The target was a stress-response A/B barrel domain-containing protein from Actinomycetes. Its binding site was formed by two helical stretches, the loops beside them and some neighboring strand surface, and the binder was an antibody Fv.

Target sequence: MSVLHNVLIRWAPETPAAHRDRARGIARGLAQRIVGIEWLVEGPSVSPEGLEDGFDYALSMSFTDEAARDNYLPHPAHQELVALFADGAIEKVVVYDLVA

Starting design: VH: QVQLVQSGAEVKKPGASVKVSCKASGYTFTDATIHWVRQAPGQGLEWMGYIYAEYGSAKYHQNFKDRVTMTRDTSISTAYMELSRLRSDDTAVYYCARRPLTSPNEFGLRYWGQGTTVTVSS VL: DIVMSQSPSSLSASVGDRVTITCKSSQSLFFAVADRNSLAWYQQKPGKSPKLLIYWASNLASGVPDRFSGSGSGTDFTLTISSLQPEDFATYYCQQYLSGPTFGQGTKLEIK

A model of the two together, with the target as the first chain:
Amino acid sequence: MSVLHNVLIRWAPETPAAHRDRARGIARGLAQRIVGIEWLVEGPSVSPEGLEDGFDYALSMSFTDEAARDNYLPHPAHQELVALFADGAIEKVVVYDLVA
Amino acid sequence: QVQLVQSGAEVKKPGASVKVSCKASGYTFTDATIHWVRQAPGQGLEWMGYIYAEYGSAKYHQNFKDRVTMTRDTSISTAYMELSRLRSDDTAVYYCARRPLTSPNEFGLRYWGQGTTVTVSS
Amino acid sequence: DIVMSQSPSSLSASVGDRVTITCKSSQSLFFAVADRNSLAWYQQKPGKSPKLLIYWASNLASGVPDRFSGSGSGTDFTLTISSLQPEDFATYYCQQYLSGPTFGQGTKLEIK
Repeated sequence: MSVLHNVLIRWAPETPAAHRDRARGIARGLAQRIVGIEWLVEGPSVSPEGLEDGFDYALSMSFTDEAARDNYLPHPAHQELVALFADGAIEKVVVYDLVA
Repeated sequence: QVQLVQSGAEVKKPGASVKVSCKASGYTFTDATIHWVRQAPGQGLEWMGYIYAEYGSAKYHQNFKDRVTMTRDTSISTAYMELSRLRSDDTAVYYCARRPLTSPNEFGLRYWGQGTTVTVSS
Repeated sequence: DIVMSQSPSSLSASVGDRVTITCKSSQSLFFAVADRNSLAWYQQKPGKSPKLLIYWASNLASGVPDRFSGSGSGTDFTLTISSLQPEDFATYYCQQYLSGPTFGQGTKLEIK
């Protein structure tokens, strides 16, 4: 059973655009570096409804199973991304995993 | 062999400014945030802010945001903290500390400068 | 700010004692992106810079003796020294890094 891992973040206002772009570059490279990611998409909302509640970036990926998702969390490539989100670079995060 | 070497002690009068430098070696300067933390005599650690070494933008604690400026010069691997309109309660040791951005094995402030004593007296 | 409160403010202990220092945050330090709690512990000796001991609440920093350990989650965290050594008499600080970092007020560990 595939596991969908969804991350919504709101960047802190003072986080530089170049820093955000670096984080996006790392995010886009995760599927190449981590076994078990079936697909990955990331980016800003394109919703016309305006109901993002201030979240301005999403990262979504599908894992082959729960074990692949569990191996991703401590993976060094993922931890590079985590390092760019720490120290208040993001104001808020929601993580929502589901079986697909 | 990561080292952070800070400028020497300063004695200032109220109303003046002080600029402390923090020179880095032994790592890629731009792959970090540089934090500034102060400690008044007999008191605890107080976080002042950090600067993105690559980008030069900073995040300041609200208590300092109107008096502090953090800058850097990447060509000499040096970060700076300038505190203006000094008061006697700004007397403290000022530390720089490095948090790497691409080295995920240790979070937190791994590397610290030796501290710079700033004394503000009338 | 996330407020960090340490307990006790000071304590006296003898070499060989087991020592426990607590740290409480005003909100959860769980960082969902990392699946970890954004909490570090530092040791500081008089006239010296702080030294990182623990990150992610329980991960021992390199070069730190294994008599140091960290535990806890959410809002409640503990630093434990299993058998106190002469070089462990110092002040200890917790620090959160979920938001703009903040420190606890410190705990001074003195020789009895």

Nothing was measured in a lab: the structures were predicted, and each effect was judged from the computed quality of the interface. Numbering runs sequentially along each chain rather than by an antibody scheme. Binder residues are marked heavy or light, and unmarked residues belong to the target.

In the starting model, the heavy chain covered the target's E14 to R22 segment, while light CDR-L1 reached from L73 to the strand residues V93 and V95. Both chains met the helix bearing V82 and A83, and both contacted D87 in the loop that follows it.

## Trial 1: light L98->F

With light L98->F in CDR-L3, the design ranked about level with the start, which remained the running best. Leucine had only grazed the target's G88, and phenylalanine did the same. Elsewhere, heavy P104 picked up contact with E80 and light V33 lost contact with V93. The larger ring apparently found no useful surface to cover.

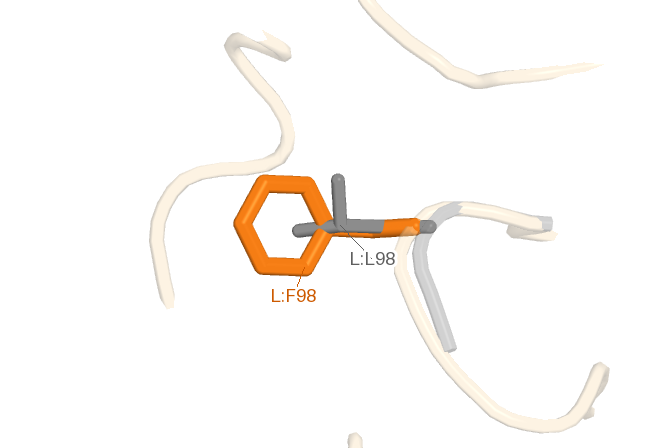
Light L98->F is shown with no target residue near enough to draw; close-ups color the old side chain gray, the new one orange and any target residues blue. In every panel, a dashed line is a polar contact in that particular model; the discussion ignores those that don't recur across predictions.

## Trial 2: heavy F107->D

Heavy F107->D, in CDR-H3, was computed to be strongly unfavorable and was dropped. The phenylalanine had rested against V82 and A83 on the target helix, whereas aspartate held no lasting contact. A new hydrogen bond from heavy H35 to D87 and new contact between light V33 and V82 did not compensate. The likely cost was replacing hydrophobic cover with a charge that those nonpolar side chains could not satisfy.

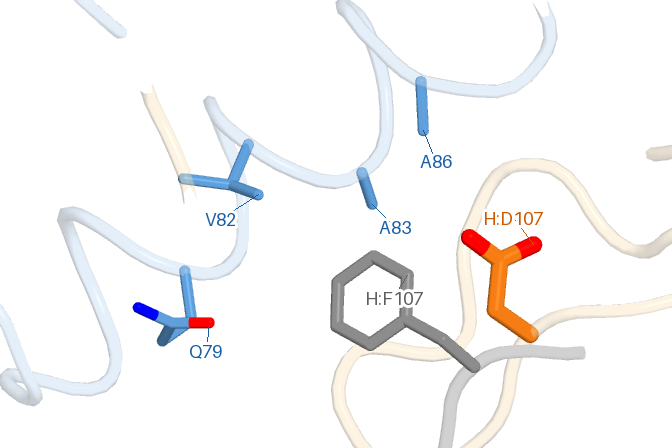
Heavy F107->D is shown with target residues Q79, V82, A83 and A86.

## Trial 3: light Y97->L

The CDR-L3 change light Y97->L ranked lower than the running best and was not kept. Tyrosine's backbone had been hydrogen-bonded to the backbone of D87, but leucine only brushed that residue. Heavy F107 also shifted from V82 and A83 to A86, and light A32 lost V95, although light F31 gained A86 and light V33 gained V82. Since leucine has the same backbone groups as tyrosine, the side chain probably influenced how the loop sat against the target.

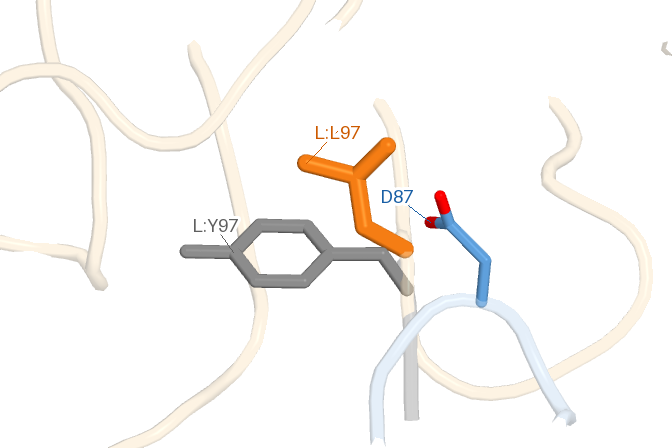
Light Y97->L is shown beside the target's D87.

## Trial 4: heavy F107->L

Heavy F107->L left the ranking essentially unchanged, so phenylalanine stayed. Leucine kept the contact with A83 and gave up the one with V82. Set beside the aspartate result, this suggested that nonpolar character mattered more at this CDR-H3 position than an aromatic ring did.

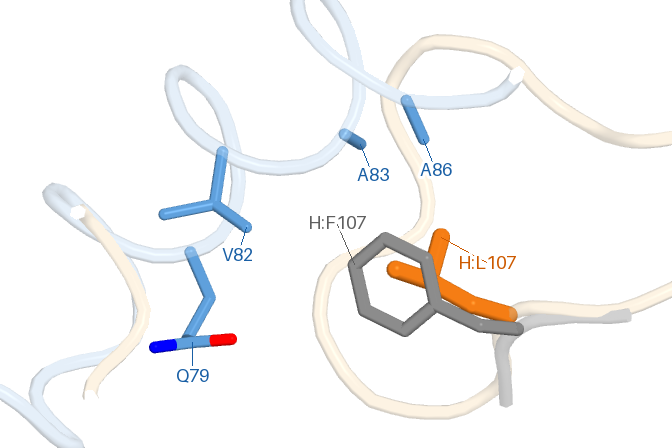
Heavy F107->L appears alongside the target's Q79, V82, A83 and A86.

## Trial 5: heavy D31->F

In CDR-H1, heavy D31->F was computed to be unfavorable and was set aside. Aspartate had formed a salt bridge with R22, on the target's earlier helix. Phenylalanine still lay against that arginine but could not pair with its charge, and simple contact seemed a poor substitute for the salt bridge.

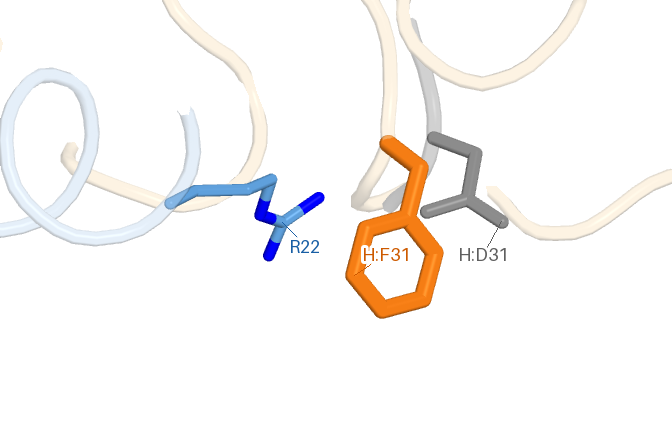
Heavy D31->F is drawn with the target's R22.

## Trial 6: heavy R99->L

The design carrying heavy R99->L in CDR-H3 ranked far lower, and arginine was retained. It had made a salt bridge with D87 and a hydrogen bond to the backbone of A83. Leucine merely leaned on D87, and the backbone bond between light Y97 and D87 disappeared too.

Heavy H35 gained a hydrogen bond to D87, and heavy F107 and light F31 both reached A86, without rescuing the design. A carboxylate enclosed by an interface generally needs polar partners, so removing its countercharge was probably the main penalty.

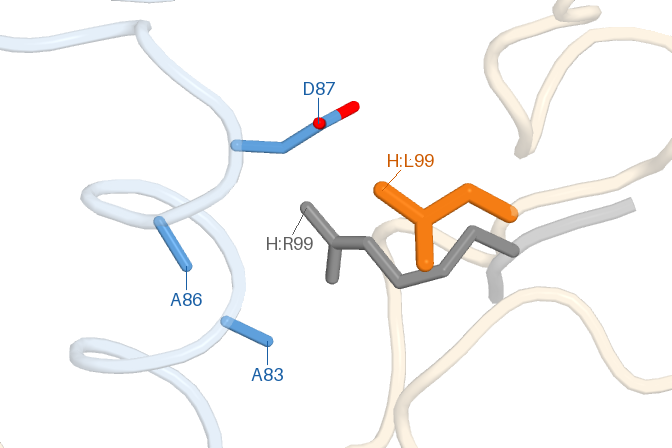
Heavy R99->L is shown with target residues A83, A86 and D87.

## Trial 7: heavy Y50->P

Heavy Y50->P, in CDR-H2, ranked lower and was discarded. Tyrosine had lain against D87 and hydrogen-bonded to its backbone, while proline made no stable contact with the target. Heavy R99 lost its bond to A83, and heavy L101 lost H19.

The rest of CDR-H2 found new partners: heavy Y55 met R22, heavy S57 met P16, and heavy K59 bonded to the backbone of G88. These shifts suggested that proline disturbed the local fit as well as removing the tyrosine's interactions.

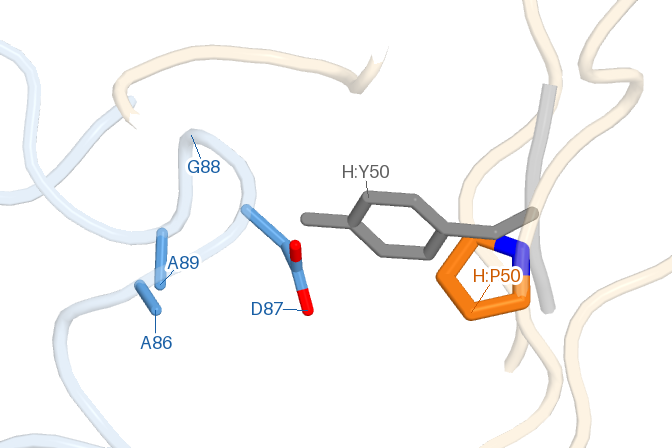
Heavy Y50->P is shown with the target's A86, D87, G88 and A89.

## Trial 8: heavy L101->P

The computed effect of heavy L101->P in CDR-H3 was unfavorable, leaving the running best in place. Leucine had touched both H19 and L84, spanning the site's two helical stretches. Proline held on to neither, and the only gain was contact between light V33 and V82. Its compact ring probably could not reach across that surface, and it may also have constrained the loop.

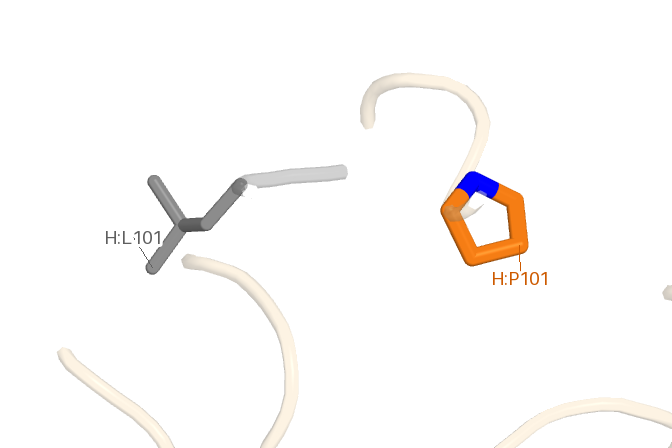
Heavy L101->P is shown with the old binder laid onto the new pose and no target residue close enough to draw.

## Trial 9: light D35->N

Light D35->N, in CDR-L1, was computed to be neutral and was not adopted. Aspartate had sat against L73, and asparagine touched it only faintly. The aspartate had formed no salt bridge with the target, which may explain why its charge was dispensable.

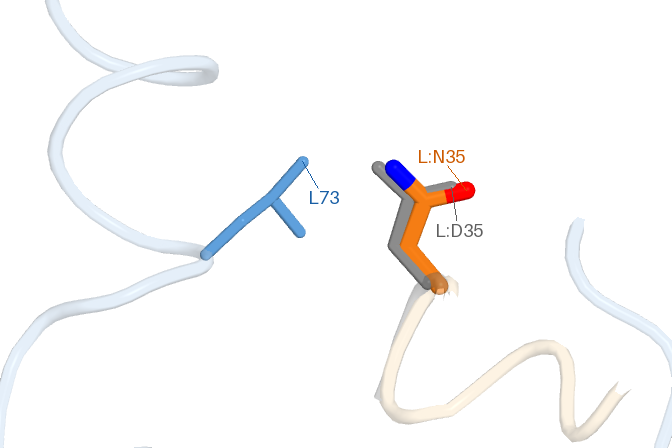
Light D35->N is drawn next to the target's L73.

## Trial 10: light R36->Q

At the next CDR-L1 position, light R36->Q ranked about the same as the running best, which stood. Arginine had just skimmed P74, and glutamine had no persistent contact. This position appeared to lie at the rim of the interface and contribute little.

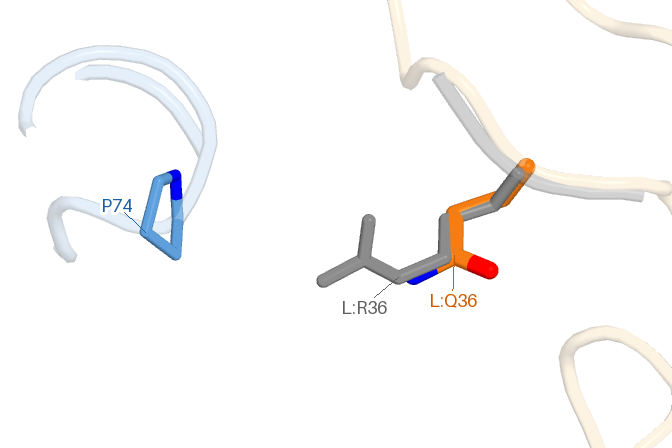
Light R36->Q is shown with the target's P74.

## Trial 11: heavy Y50->N

Heavy Y50->N ranked lower, so the starting design was still the running best. Asparagine scarcely reached D87 and lost the tyrosine's hydrogen bond to its backbone, while heavy S57 gained contact with P16. With both proline and asparagine unfavorable, this CDR-H2 position seemed to need the reach of tyrosine, whose ring supplies contact surface while holding a hydroxyl out to the target.

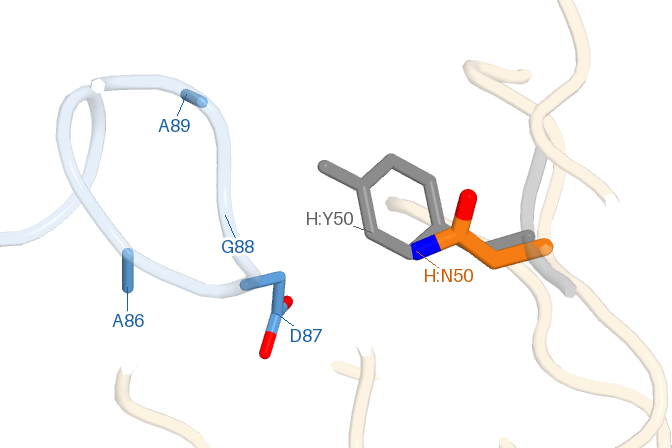
Heavy Y50->N appears with target residues A86, D87, G88 and A89.

## Trial 12: heavy T102->S + N105->D + E106->F

The combined CDR-H3 change, heavy T102->S + N105->D + E106->F, ranked higher and became the running best. Threonine had made glancing contact with R22 and E80, and serine kept only the touch on R22. Heavy positions 105 and 106 had no consistent target contact before or after.

The contacts therefore did not explain the gain. An altered loop shape or charge placement was possible, but no single change could be credited.

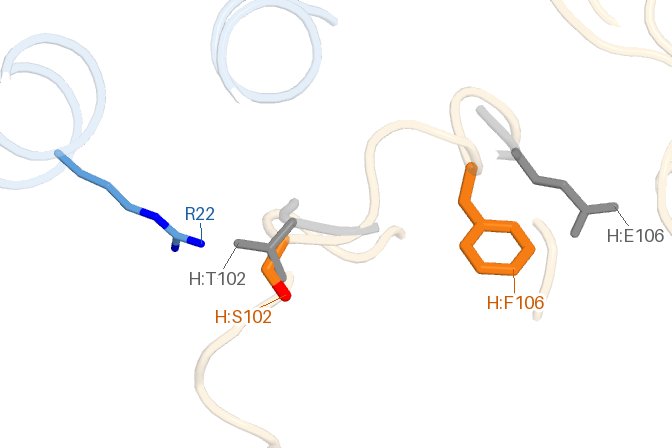
Heavy T102->S and heavy E106->F are shown with the target's R22.

## Trial 13: heavy Y55->Q

Made on that new background, heavy Y55->Q in CDR-H2 was computed to be favorable and was carried forward. Tyrosine had contacted P16, A18 and H19, and glutamine kept P16 and A18. Its neighbors meanwhile engaged further: heavy Y52 reached T15, and heavy S57 both met P16 and hydrogen-bonded to the backbone of E14. The slimmer, more flexible side chain may have let CDR-H2 settle closer to this target loop.

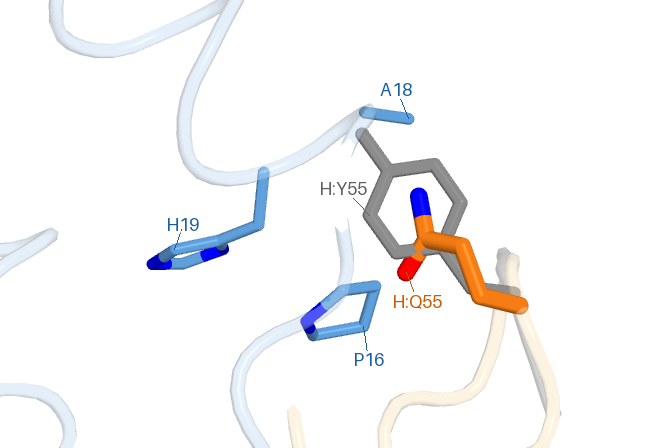
Heavy Y55->Q is shown with target residues P16, A18 and H19.

## Trial 14: light Y97->R

With light Y97->R in CDR-L3, the design ranked higher and took over as the running best. Arginine preserved the backbone-to-backbone hydrogen bond with D87, which leucine had lost, and added a salt bridge to the same residue. That extra charge pairing was the most plausible source of the gain.

The surroundings adjusted as well. Heavy R99 gained a hydrogen bond to the backbone of A86, and light F31 also contacted A86. Heavy F106 traded a contact it had by then made with E80 for one with V82, while heavy F107 withdrew from V82 and A83.

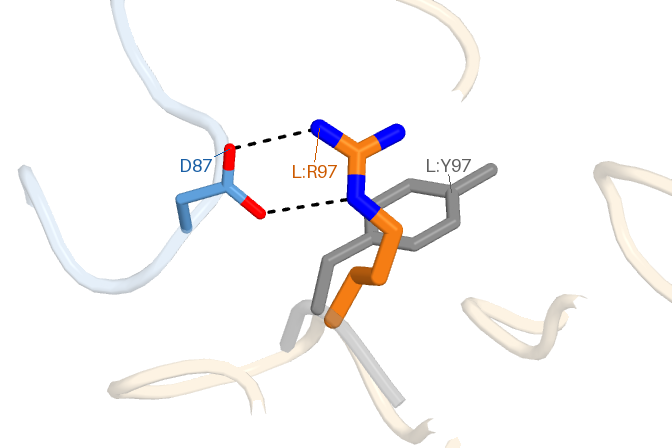
Light Y97->R is drawn with the target's D87.

## Trial 15: light L98->N

Light L98->N made no clear difference to the ranking and was not carried forward. Leucine had brushed G88, and asparagine brushed both G88 and I90. Aliphatic, aromatic and polar side chains had now fared alike here, suggesting that the target asked little of this CDR-L3 position.

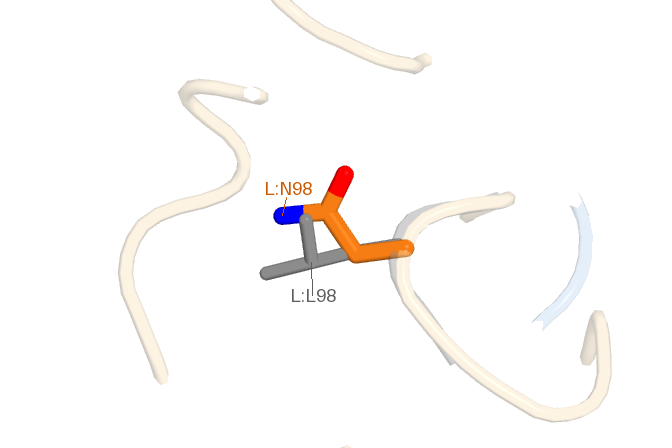
Light L98->N is shown with no target residue close enough to include.

## Trial 16: heavy L101->R

Heavy L101->R, in CDR-H3, was computed to be strongly unfavorable and was rejected. Arginine kept leucine's contact with L84 but lost H19 and pressed against R22, bringing like charges together. Heavy R99 also lost its bond to A86, and heavy F106 lost V82. As with proline, the span from H19 to L84 was broken, and charge repulsion probably added to the cost.

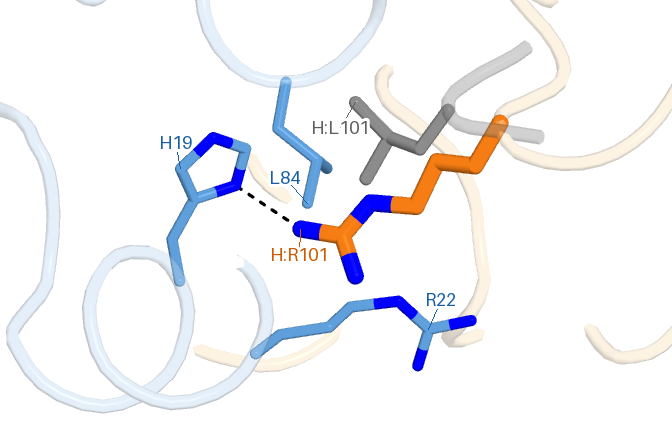
Heavy L101->R is shown with target residues H19, R22 and L84.

## The final design

The best design overall came from trial 14. It carried heavy Y55->Q + T102->S + N105->D + E106->F together with light Y97->R, ranked far higher than the start, and had a confidently predicted interface.

Final design: VH: QVQLVQSGAEVKKPGASVKVSCKASGYTFTDATIHWVRQAPGQGLEWMGYIYAEQGSAKYHQNFKDRVTMTRDTSISTAYMELSRLRSDDTAVYYCARRPLSSPDFFGLRYWGQGTTVTVSS VL: DIVMSQSPSSLSASVGDRVTITCKSSQSLFFAVADRNSLAWYQQKPGKSPKLLIYWASNLASGVPDRFSGSGSGTDFTLTISSLQPEDFATYYCQQRLSGPTFGQGTKLEIK

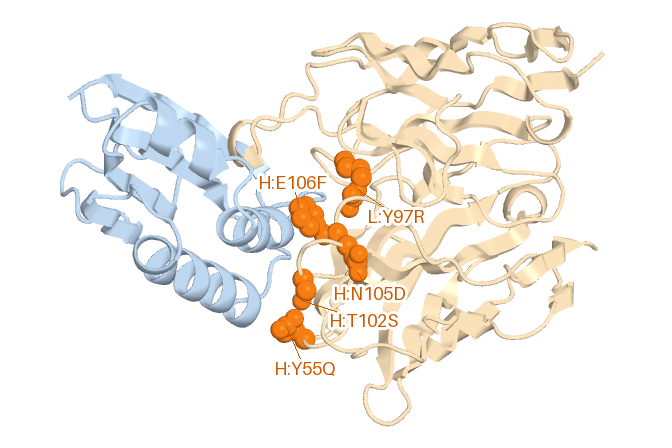
The whole final complex is shown with the target in pale blue, the binder in pale orange and the side chains that differ from the start as orange spheres.

## What the predictions favored

Above all, the predictions favored surrounding the target's D87 with positive charge and hydrogen bonds. Heavy R99 and light R97 supplied salt bridges, while heavy Y50 and the backbone of light R97 bonded to the D87 backbone. Leucine at either arginine position ranked lower, as did proline or asparagine in place of heavy Y50.

Near R22, the preferred charge was the opposite: an acidic side chain at heavy 31, with a nonpolar leucine at heavy 101 spanning H19 and L84. Beside P16 and A18, glutamine was favored over tyrosine at heavy 55.

V82 and A83 appeared to want hydrophobic cover, provided by heavy F107 at the start and by heavy F106 in the final model. That model also had heavy S102 hydrogen-bonded to R22, heavy K59 paired with E14, and light F31 against F85, A86, I90 and V93, though none of these was tested in isolation. Light 35, 36 and 98 tolerated the changes tried and looked like the freest places to vary.

The predictions argued most strongly against removing the arginine at heavy 99, placing a positive charge beside R22 at heavy 101, and replacing the hydrophobic cover over V82 and A83 with an acid.